# Reading an antibody interface with a CsbD-like protein

The target is a bacterial CsbD-like domain-containing protein. Its site spans several helices and adjoining loops, with acidic and basic side chains close together.

Target sequence: MNWDQVKGKWKEMKGSAQQTWGEITDDDWDQMDGRREELAGKIQQRYGREKQEAEREIDQWLARQ

Starting antibody Fv: VH: QITLKESGPTLVKPTQTLTLTCTVSGFSLTEYGVHWIRQPPGKALEWLGVIFRRGHTIYNAAFMSRLTITKDNSKNQVVLTMNNMDPVDTATYYCARQRFEQQYLDYWGQGTLVTVSS VL: DIQMTQSPSSLSASVGDRVTITCKASWDILKWVAWYQQKPGKAPKLLIYDASTLHTGVPDRFSGSGYGTDFTFTISSLQPEDIATYFCQQYYMSISTFGQGTKLEIK

Structure prediction before any mutation:
Amino acid sequence: MNWDQVKGKWKEMKGSAQQTWGEITDDDWDQMDGRREELAGKIQQRYGREKQEAEREIDQWLARQ
Amino acid sequence: QITLKESGPTLVKPTQTLTLTCTVSGFSLTEYGVHWIRQPPGKALEWLGVIFRRGHTIYNAAFMSRLTITKDNSKNQVVLTMNNMDPVDTATYYCARQRFEQQYLDYWGQGTLVTVSS
Amino acid sequence: DIQMTQSPSSLSASVGDRVTITCKASWDILKWVAWYQQKPGKAPKLLIYDASTLHTGVPDRFSGSGYGTDFTFTISSLQPEDIATYFCQQYYMSISTFGQGTKLEIK
Repeated sequence: MNWDQVKGKWKEMKGSAQQTWGEITDDDWDQMDGRREELAGKIQQRYGREKQEAEREIDQWLARQ
Repeated sequence: QITLKESGPTLVKPTQTLTLTCTVSGFSLTEYGVHWIRQPPGKALEWLGVIFRRGHTIYNAAFMSRLTITKDNSKNQVVLTMNNMDPVDTATYYCARQRFEQQYLDYWGQGTLVTVSS
Repeated sequence: DIQMTQSPSSLSASVGDRVTITCKASWDILKWVAWYQQKPGKAPKLLIYDASTLHTGVPDRFSGSGYGTDFTFTISSLQPEDIATYFCQQYYMSISTFGQGTKLEIK
């Protein structure tokens, strides 16, 4: 799956993302509003990741969808 | 001193529901997640699921249909409920603390052996 | 799910030997691996997290390394009290899995 597809069904993707990053809240997800950089920022904030680590996690999440 | 202690029945009949309570001390459930792990006698550790500090839960897919983890932050209790127990579910059940930002398990309870037998 | 394949399943070594145990992940998990020691009848004890960081109070004869898919746990000089089963754990993202364990004995 690519990011344009995720963006197009943002609300439906919440459950899958929270299975991957359980520290991401419903409010966090809603406020990101389909923006990849917001997801990367929240992964860094909630999990103490470096930016490149967060981006790699998102890429791997997309590959599994 | 950080402790976790599992309590509940040690013998359960097939088809019954198991309820185990993990009572924690020395830390707040509002700051740390708690995991449940089991170990059949002589076998490997098997991760069951987690309840995060904010109350969200994630379960091992193999147990998802019959497993529930809940908590009461004010009572320092995390509760495992597992429906439709079978003799293959005989194991020592552990609760363990996740560091609040990372998911490795720094403190474990002593475990409680649950035997499922008629 | 991400599988952790641990080897060997059992190992016999002498006091003073260097012991190496490996875990291979079925997917790139960066550094998100921990190692645990479990003595008979006891709960597991954390030794190493984030592949190579020693947990507080753990003797420095224990070490870990690896990144991506291949991870190594080492005891530099085996002591009698190190008889245990050792487990790796991946905690990449929110789902966790354990290796099947390595039973370590003194010969």

Numbering is sequential along each chain, not by an antibody scheme. All structures and changes in binding are computed, and none has been checked by measurement. Each candidate is built on the best design so far and compared with it, and only improvements are carried forward.

## Heavy CDR2 and the light-chain loops

Heavy Ile58 rests against target Gln19. What is the net effect of heavy p.Ile58Leu on binding?

Prediction: essentially none, so isoleucine stays. The swap keeps size and hydrophobicity, but the modelled complex is too uncertain to show leucine's contacts.

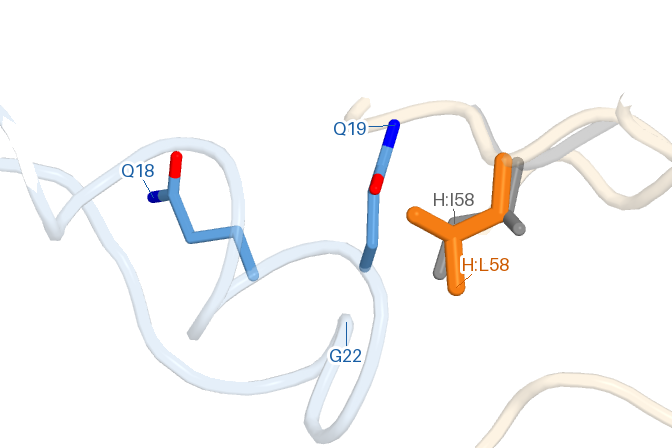
Heavy p.Ile58Leu, with the old side chain gray, the new one orange, and target Gln18, Gln19 and Gly22 blue. Here and below, any dashes link polar atoms that lie close in one sampled model; a bond that most other predictions lack is treated as absent in the text.

Heavy Arg53 forms a salt bridge with target Glu23, near target Arg46. Light Trp32 lies against target Arg49 and Glu53, while light Tyr92 touches target Glu57 and hydrogen-bonds to Gln60. Does binding rise after heavy p.Arg53Lys with light p.Trp32Tyr/p.Tyr92Phe?

Prediction: yes, it rises, and all three mutations are kept. Heavy Lys53 makes a backbone hydrogen bond with target Glu23, light Tyr32 hydrogen-bonds to target Arg49, and light Phe92 retains tyrosine's packing. The new bonds or reduced repulsion may help, though no single mutation can take the credit.

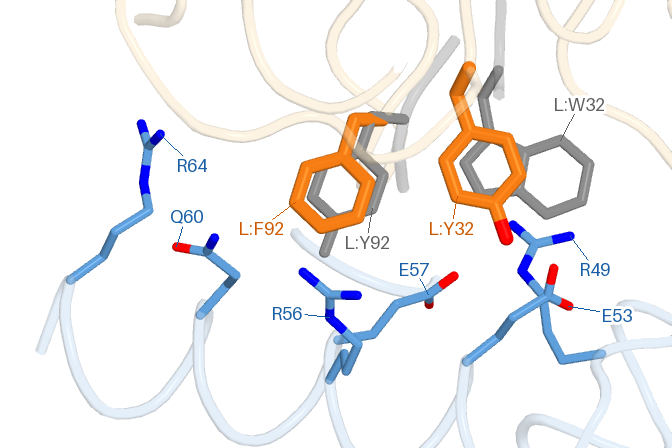
Light p.Trp32Tyr/p.Tyr92Phe beside target Arg49, Glu53, Glu57 and Gln60.

Light Met93 touches target Thr20. Would light p.Met93Thr hold the target more firmly?

Prediction: no, about as firmly as before. Threonine reaches the same residue, suggesting that this contact does not need methionine's length.

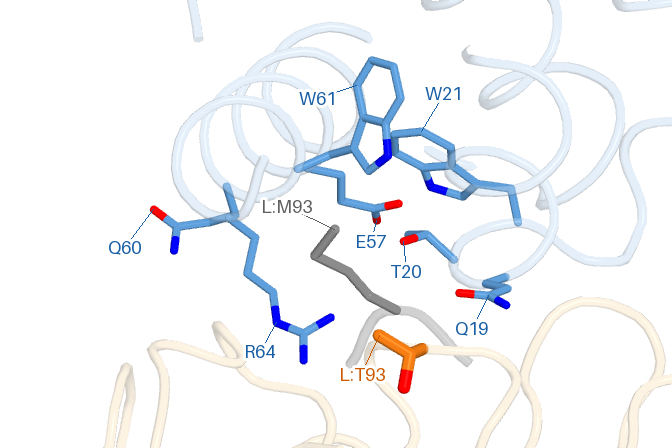
Light p.Met93Thr near target Gln19, Thr20 and Trp21.

Heavy Lys53 contacts target Glu23, light Leu30 meets target Arg56, and light Ser94 hydrogen-bonds to the backbone of target Thr20. How does heavy p.Lys53Asp with light p.Leu30Tyr/p.Ser94His alter the interaction?

Prediction: it is greatly diminished. No reliable structure emerges, but aspartate may repel target Glu23, and histidine may be too bulky for serine's place against the backbone.

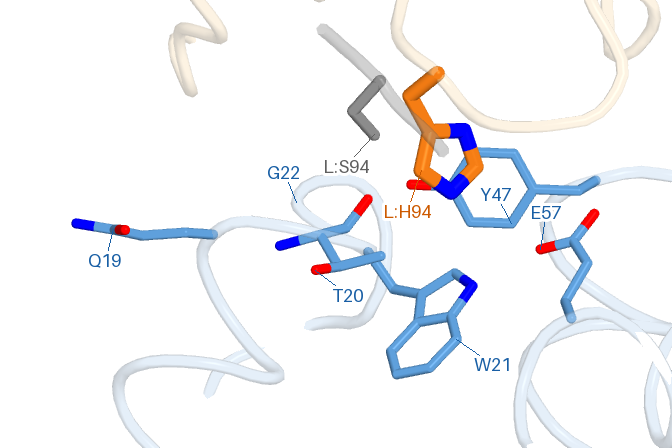
Light p.Ser94His beside target Thr20, Trp21 and Gly22.

## Around target Glu23, Arg46 and Tyr47

Heavy Gln102 grazes target Tyr47. Does heavy p.Gln102Tyr raise, lower or preserve binding?

Prediction: it roughly preserves it. The ring settles against target Arg49, a contact that apparently adds little.

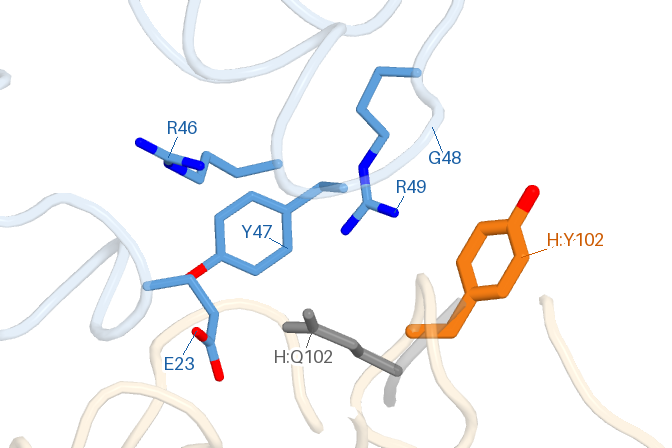
Heavy p.Gln102Tyr near target Tyr47 and Arg49.

Heavy Arg54 forms a salt bridge with target Glu23 and lies against target Arg46. Heavy His56 covers target Gly22, and light Asp28 brushes target Gln60. What is the net effect of heavy p.Arg54Asn/p.His56Thr with light p.Asp28Asn?

Prediction: a large loss in binding. The new contacts are uncertain, but neutral asparagine cannot replace arginine's salt bridge, which is one plausible cost.

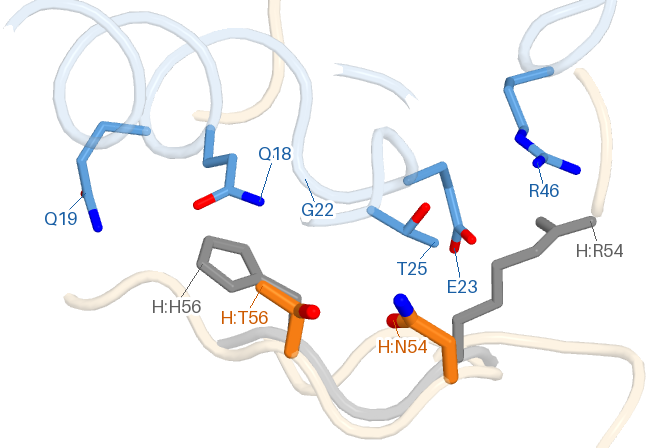
Heavy p.Arg54Asn/p.His56Thr laid onto the earlier design's pose, near target Gly22, Glu23 and Arg46.

Heavy Arg54 pairs with target Glu23, while heavy Glu101 and Gln103 skim target Tyr47 and Arg49. Does binding rise after heavy p.Arg54Glu/p.Glu101Leu/p.Gln103Glu?

Prediction: no, it falls sharply. The candidate cannot be placed reliably. Reversing the charge facing target Glu23 may turn attraction into repulsion, though the other mutations could contribute.

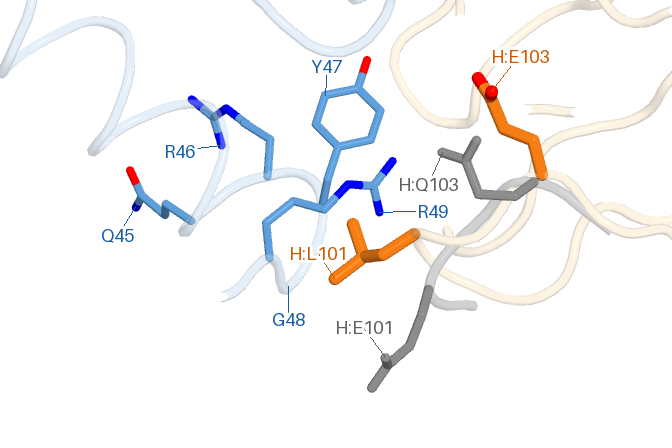
Heavy p.Glu101Leu/p.Gln103Glu laid onto the earlier design's pose, near target Arg46, Tyr47 and Arg49.

Heavy Phe52 lies over target Gly22 and Glu23, light Asp28 just reaches target Gln60, and light Leu30 meets target Arg56. Would heavy p.Phe52Tyr with light p.Asp28Tyr/p.Leu30Ala grip more firmly?

Prediction: no, far less firmly. The geometry is unresolved, but the tyrosines could crowd the interface, and alanine may forfeit leucine's packing.

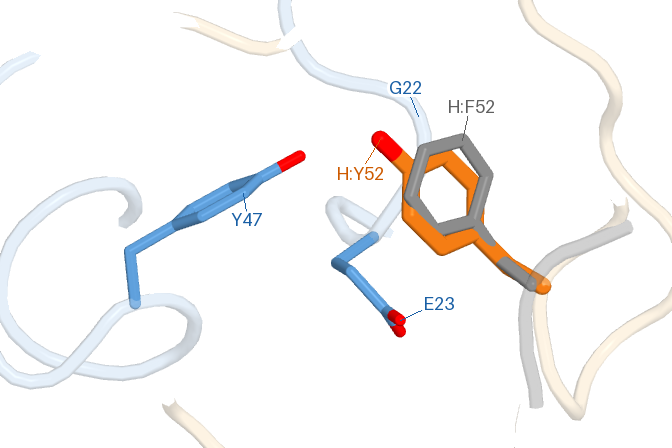
Heavy p.Phe52Tyr beside target Gly22, Glu23 and Tyr47.

## Light CDR1 and CDR3 along the helices

Light Met93 sits against target Thr20. How does light p.Met93Tyr alter the interaction?

Prediction: it is essentially unaltered. Tyrosine keeps that contact and hydrogen-bonds to target Arg64, while heavy Lys53 loses its bond with target Glu23. The changes may offset each other, or this position may simply be tolerant.

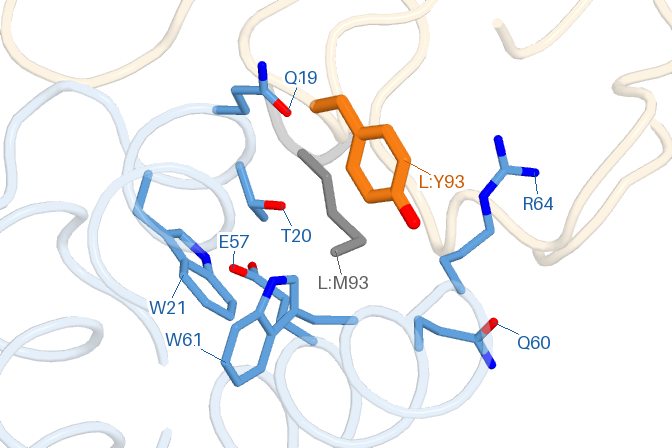
Light p.Met93Tyr near target Thr20 and Arg64.

Heavy Phe52 covers target Gly22 and Glu23, light Leu30 touches target Arg56, and light Phe92 rests on target Glu57 and Gln60. Does heavy p.Phe52Leu with light p.Leu30Trp/p.Phe92Met raise, lower or preserve binding?

Prediction: it lowers it. There is no trustworthy structure to inspect. All three positions remain hydrophobic, which suggests that shape matters too.

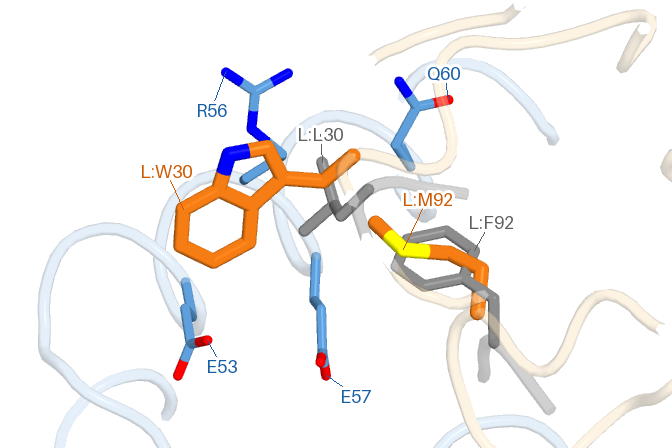
Light p.Leu30Trp/p.Phe92Met beside target Arg56, Glu57 and Gln60.

Light Tyr32 lies against target Arg49 and hydrogen-bonds to it. What is the net effect of light p.Tyr32Ala?

Prediction: a large loss in binding. Although the resulting complex is uncertain, this lone mutation points to the tyrosine. Alanine probably costs both the ring's packing and the hydroxyl's bond.

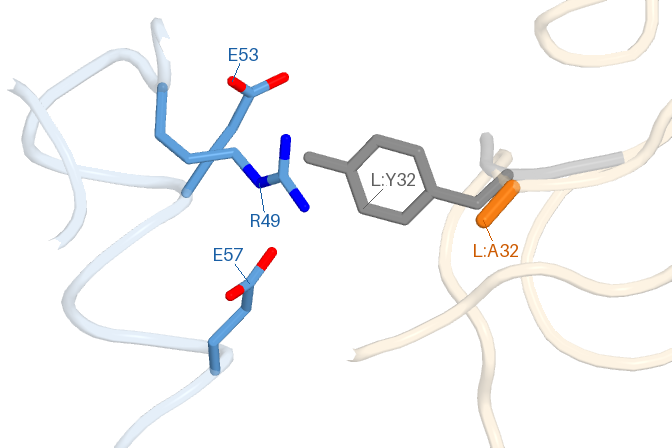
Light p.Tyr32Ala near target Arg49, Glu53 and Glu57.

Light Tyr91 has no consistent contact with the target. Does binding rise after light p.Tyr91Ser?

Prediction: yes, it rises, making this the best design so far. Serine has no stable target contact either. Elsewhere, heavy His56 gains a hydrogen bond to target Gly22's backbone, heavy Gln98 gains one to target Glu23, and light Phe92 reaches target Thr20. Heavy Lys53 loses its bond with target Glu23, and heavy Ile58 leaves target Gln19. The smaller residue may let neighbouring loops settle differently.

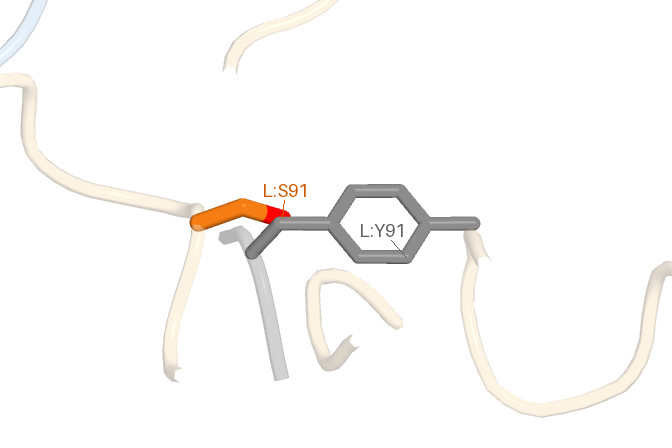
Light p.Tyr91Ser, with no target residue close enough to draw.

Light Phe92 now touches target Thr20, Glu57 and Gln60, and light Met93 meets target Gln19 and Thr20. Light Ile95 lies against target Gln19, their backbones hydrogen-bonded. Would light p.Phe92Ala/p.Met93Asp/p.Ile95His hold on more firmly?

Prediction: no, far less firmly. Light Asp93 forms a salt bridge with target Arg64, but light Ala92 and His95 scarcely reach the target. Light Ser94 trades its backbone pairing with target Thr20 for other bonds. Lost packing and backbone pairing probably outweigh the new charge pair.

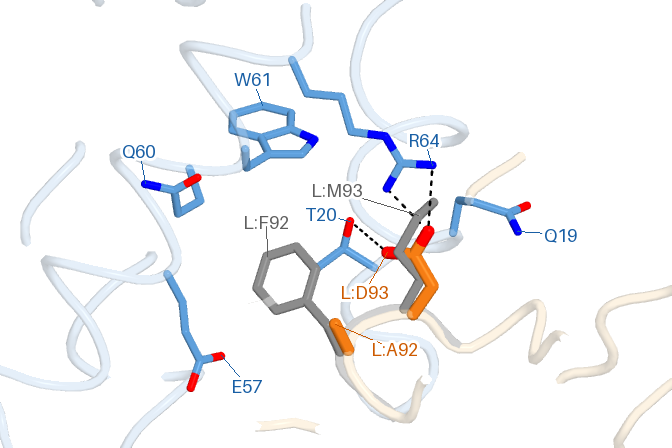
Light p.Phe92Ala/p.Met93Asp near target Thr20, Glu57, Gln60 and Arg64.

Light Tyr32 now packs against and hydrogen-bonds to both target Arg49 and Glu57. How does light p.Tyr32Asn alter the interaction?

Prediction: it is greatly diminished. Asparagine's contacts cannot be assigned. Together with the alanine result, this suggests that polarity cannot replace the ring's reach and surface.

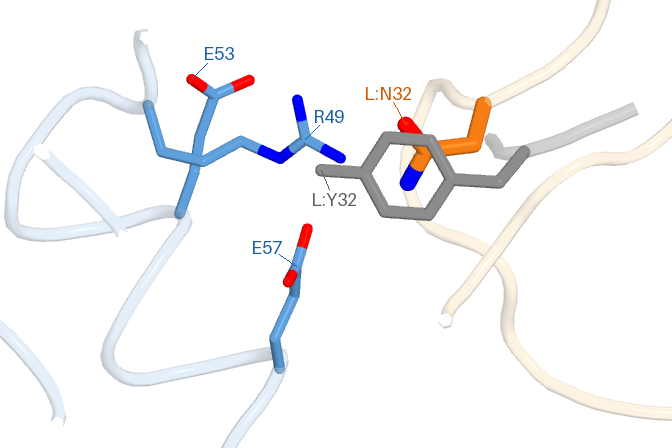
Light p.Tyr32Asn beside target Arg49, Glu53 and Glu57.

## The flanks of the site

Heavy Ile58 now rests against target Gln18. Does heavy p.Ile58Leu raise, lower or preserve binding in this setting?

Prediction: it raises it, and leucine is kept. It only brushes target Gln18 and Gln19, while light Asp28 switches to a backbone hydrogen bond with target Gln60. These contacts do not readily explain the gain. The same mutation is neutral in the starting design, so its effect may depend on the intervening changes.

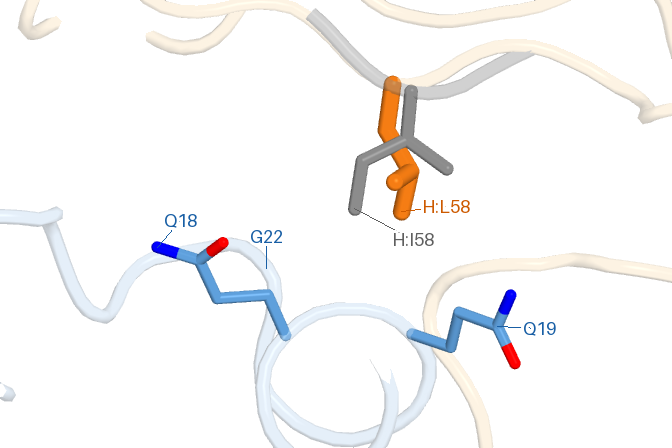
Heavy p.Ile58Leu near target Gln18, Gln19 and Gly22.

Heavy Phe100 makes no persistent target contact. What is the net effect of heavy p.Phe100Gln?

Prediction: little or none. Glutamine only grazes target Glu23, so neither side chain seems to contribute much.

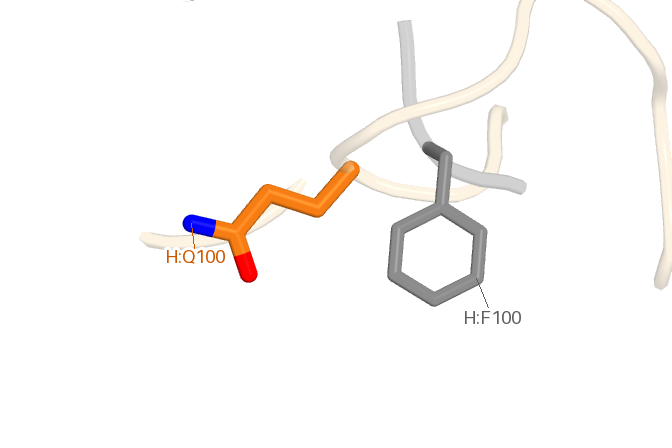
Heavy p.Phe100Gln, with no target residue near enough to show.

Light Trp27 lies across target Ala63 and Arg64. Does binding rise after light p.Trp27Gln?

Prediction: no, it falls steeply. Glutamine hydrogen-bonds to target Arg64, and heavy His56 loses its packing against target Glu23. The new bond apparently cannot make up for tryptophan's broad, flat surface.

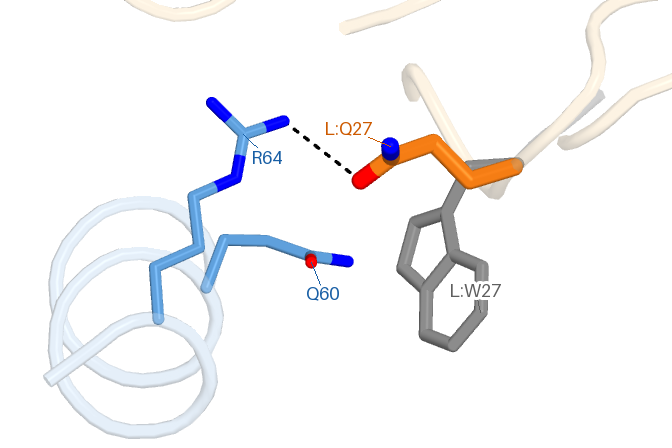
Light p.Trp27Gln near target Gln60 and Arg64, with the old binder laid onto the new pose.

## What this target wants

The best design overall carries heavy p.Arg53Lys/p.Ile58Leu and light p.Trp32Tyr/p.Tyr91Ser/p.Tyr92Phe. It is predicted to bind far better than the start, with moderate confidence in the modelled interface.

Its sequence: VH: QITLKESGPTLVKPTQTLTLTCTVSGFSLTEYGVHWIRQPPGKALEWLGVIFKRGHTLYNAAFMSRLTITKDNSKNQVVLTMNNMDPVDTATYYCARQRFEQQYLDYWGQGTLVTVSS VL: DIQMTQSPSSLSASVGDRVTITCKASWDILKYVAWYQQKPGKAPKLLIYDASTLHTGVPDRFSGSGYGTDFTFTISSLQPEDIATYFCQQSFMSISTFGQGTKLEIK

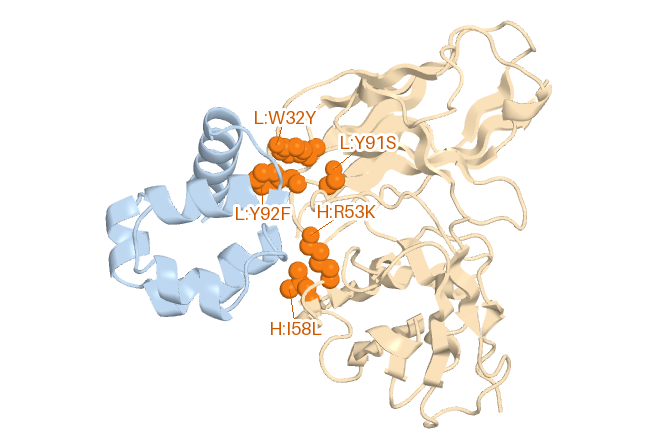
The whole complex, with the target pale blue, the binder pale orange, and side chains that differ from the start as orange spheres.

The predictions most clearly favor aromatic side chains against the target's arginines: light Tyr32 at target Arg49 and Glu57, and light Trp27 at target Ala63 and Arg64. Smaller replacements are costly at both positions, even when polar.

Evidence from combined mutations is less direct. It favors a positive heavy Arg54 facing target Glu23, phenylalanines at heavy 52 and light 92, leucine at light 30, and light Ser94 and Ile95 pairing with the backbone around target Gln19 and Thr20.

A small serine at light 91 is favored, apparently indirectly, and leucine at heavy 58 helps in the later setting. Light 93, heavy 100 and heavy 102 tolerate the single mutations tried. The predictions argue against acidic residues facing target Glu23, and against giving up aromatic packing for an isolated hydrogen bond or salt bridge.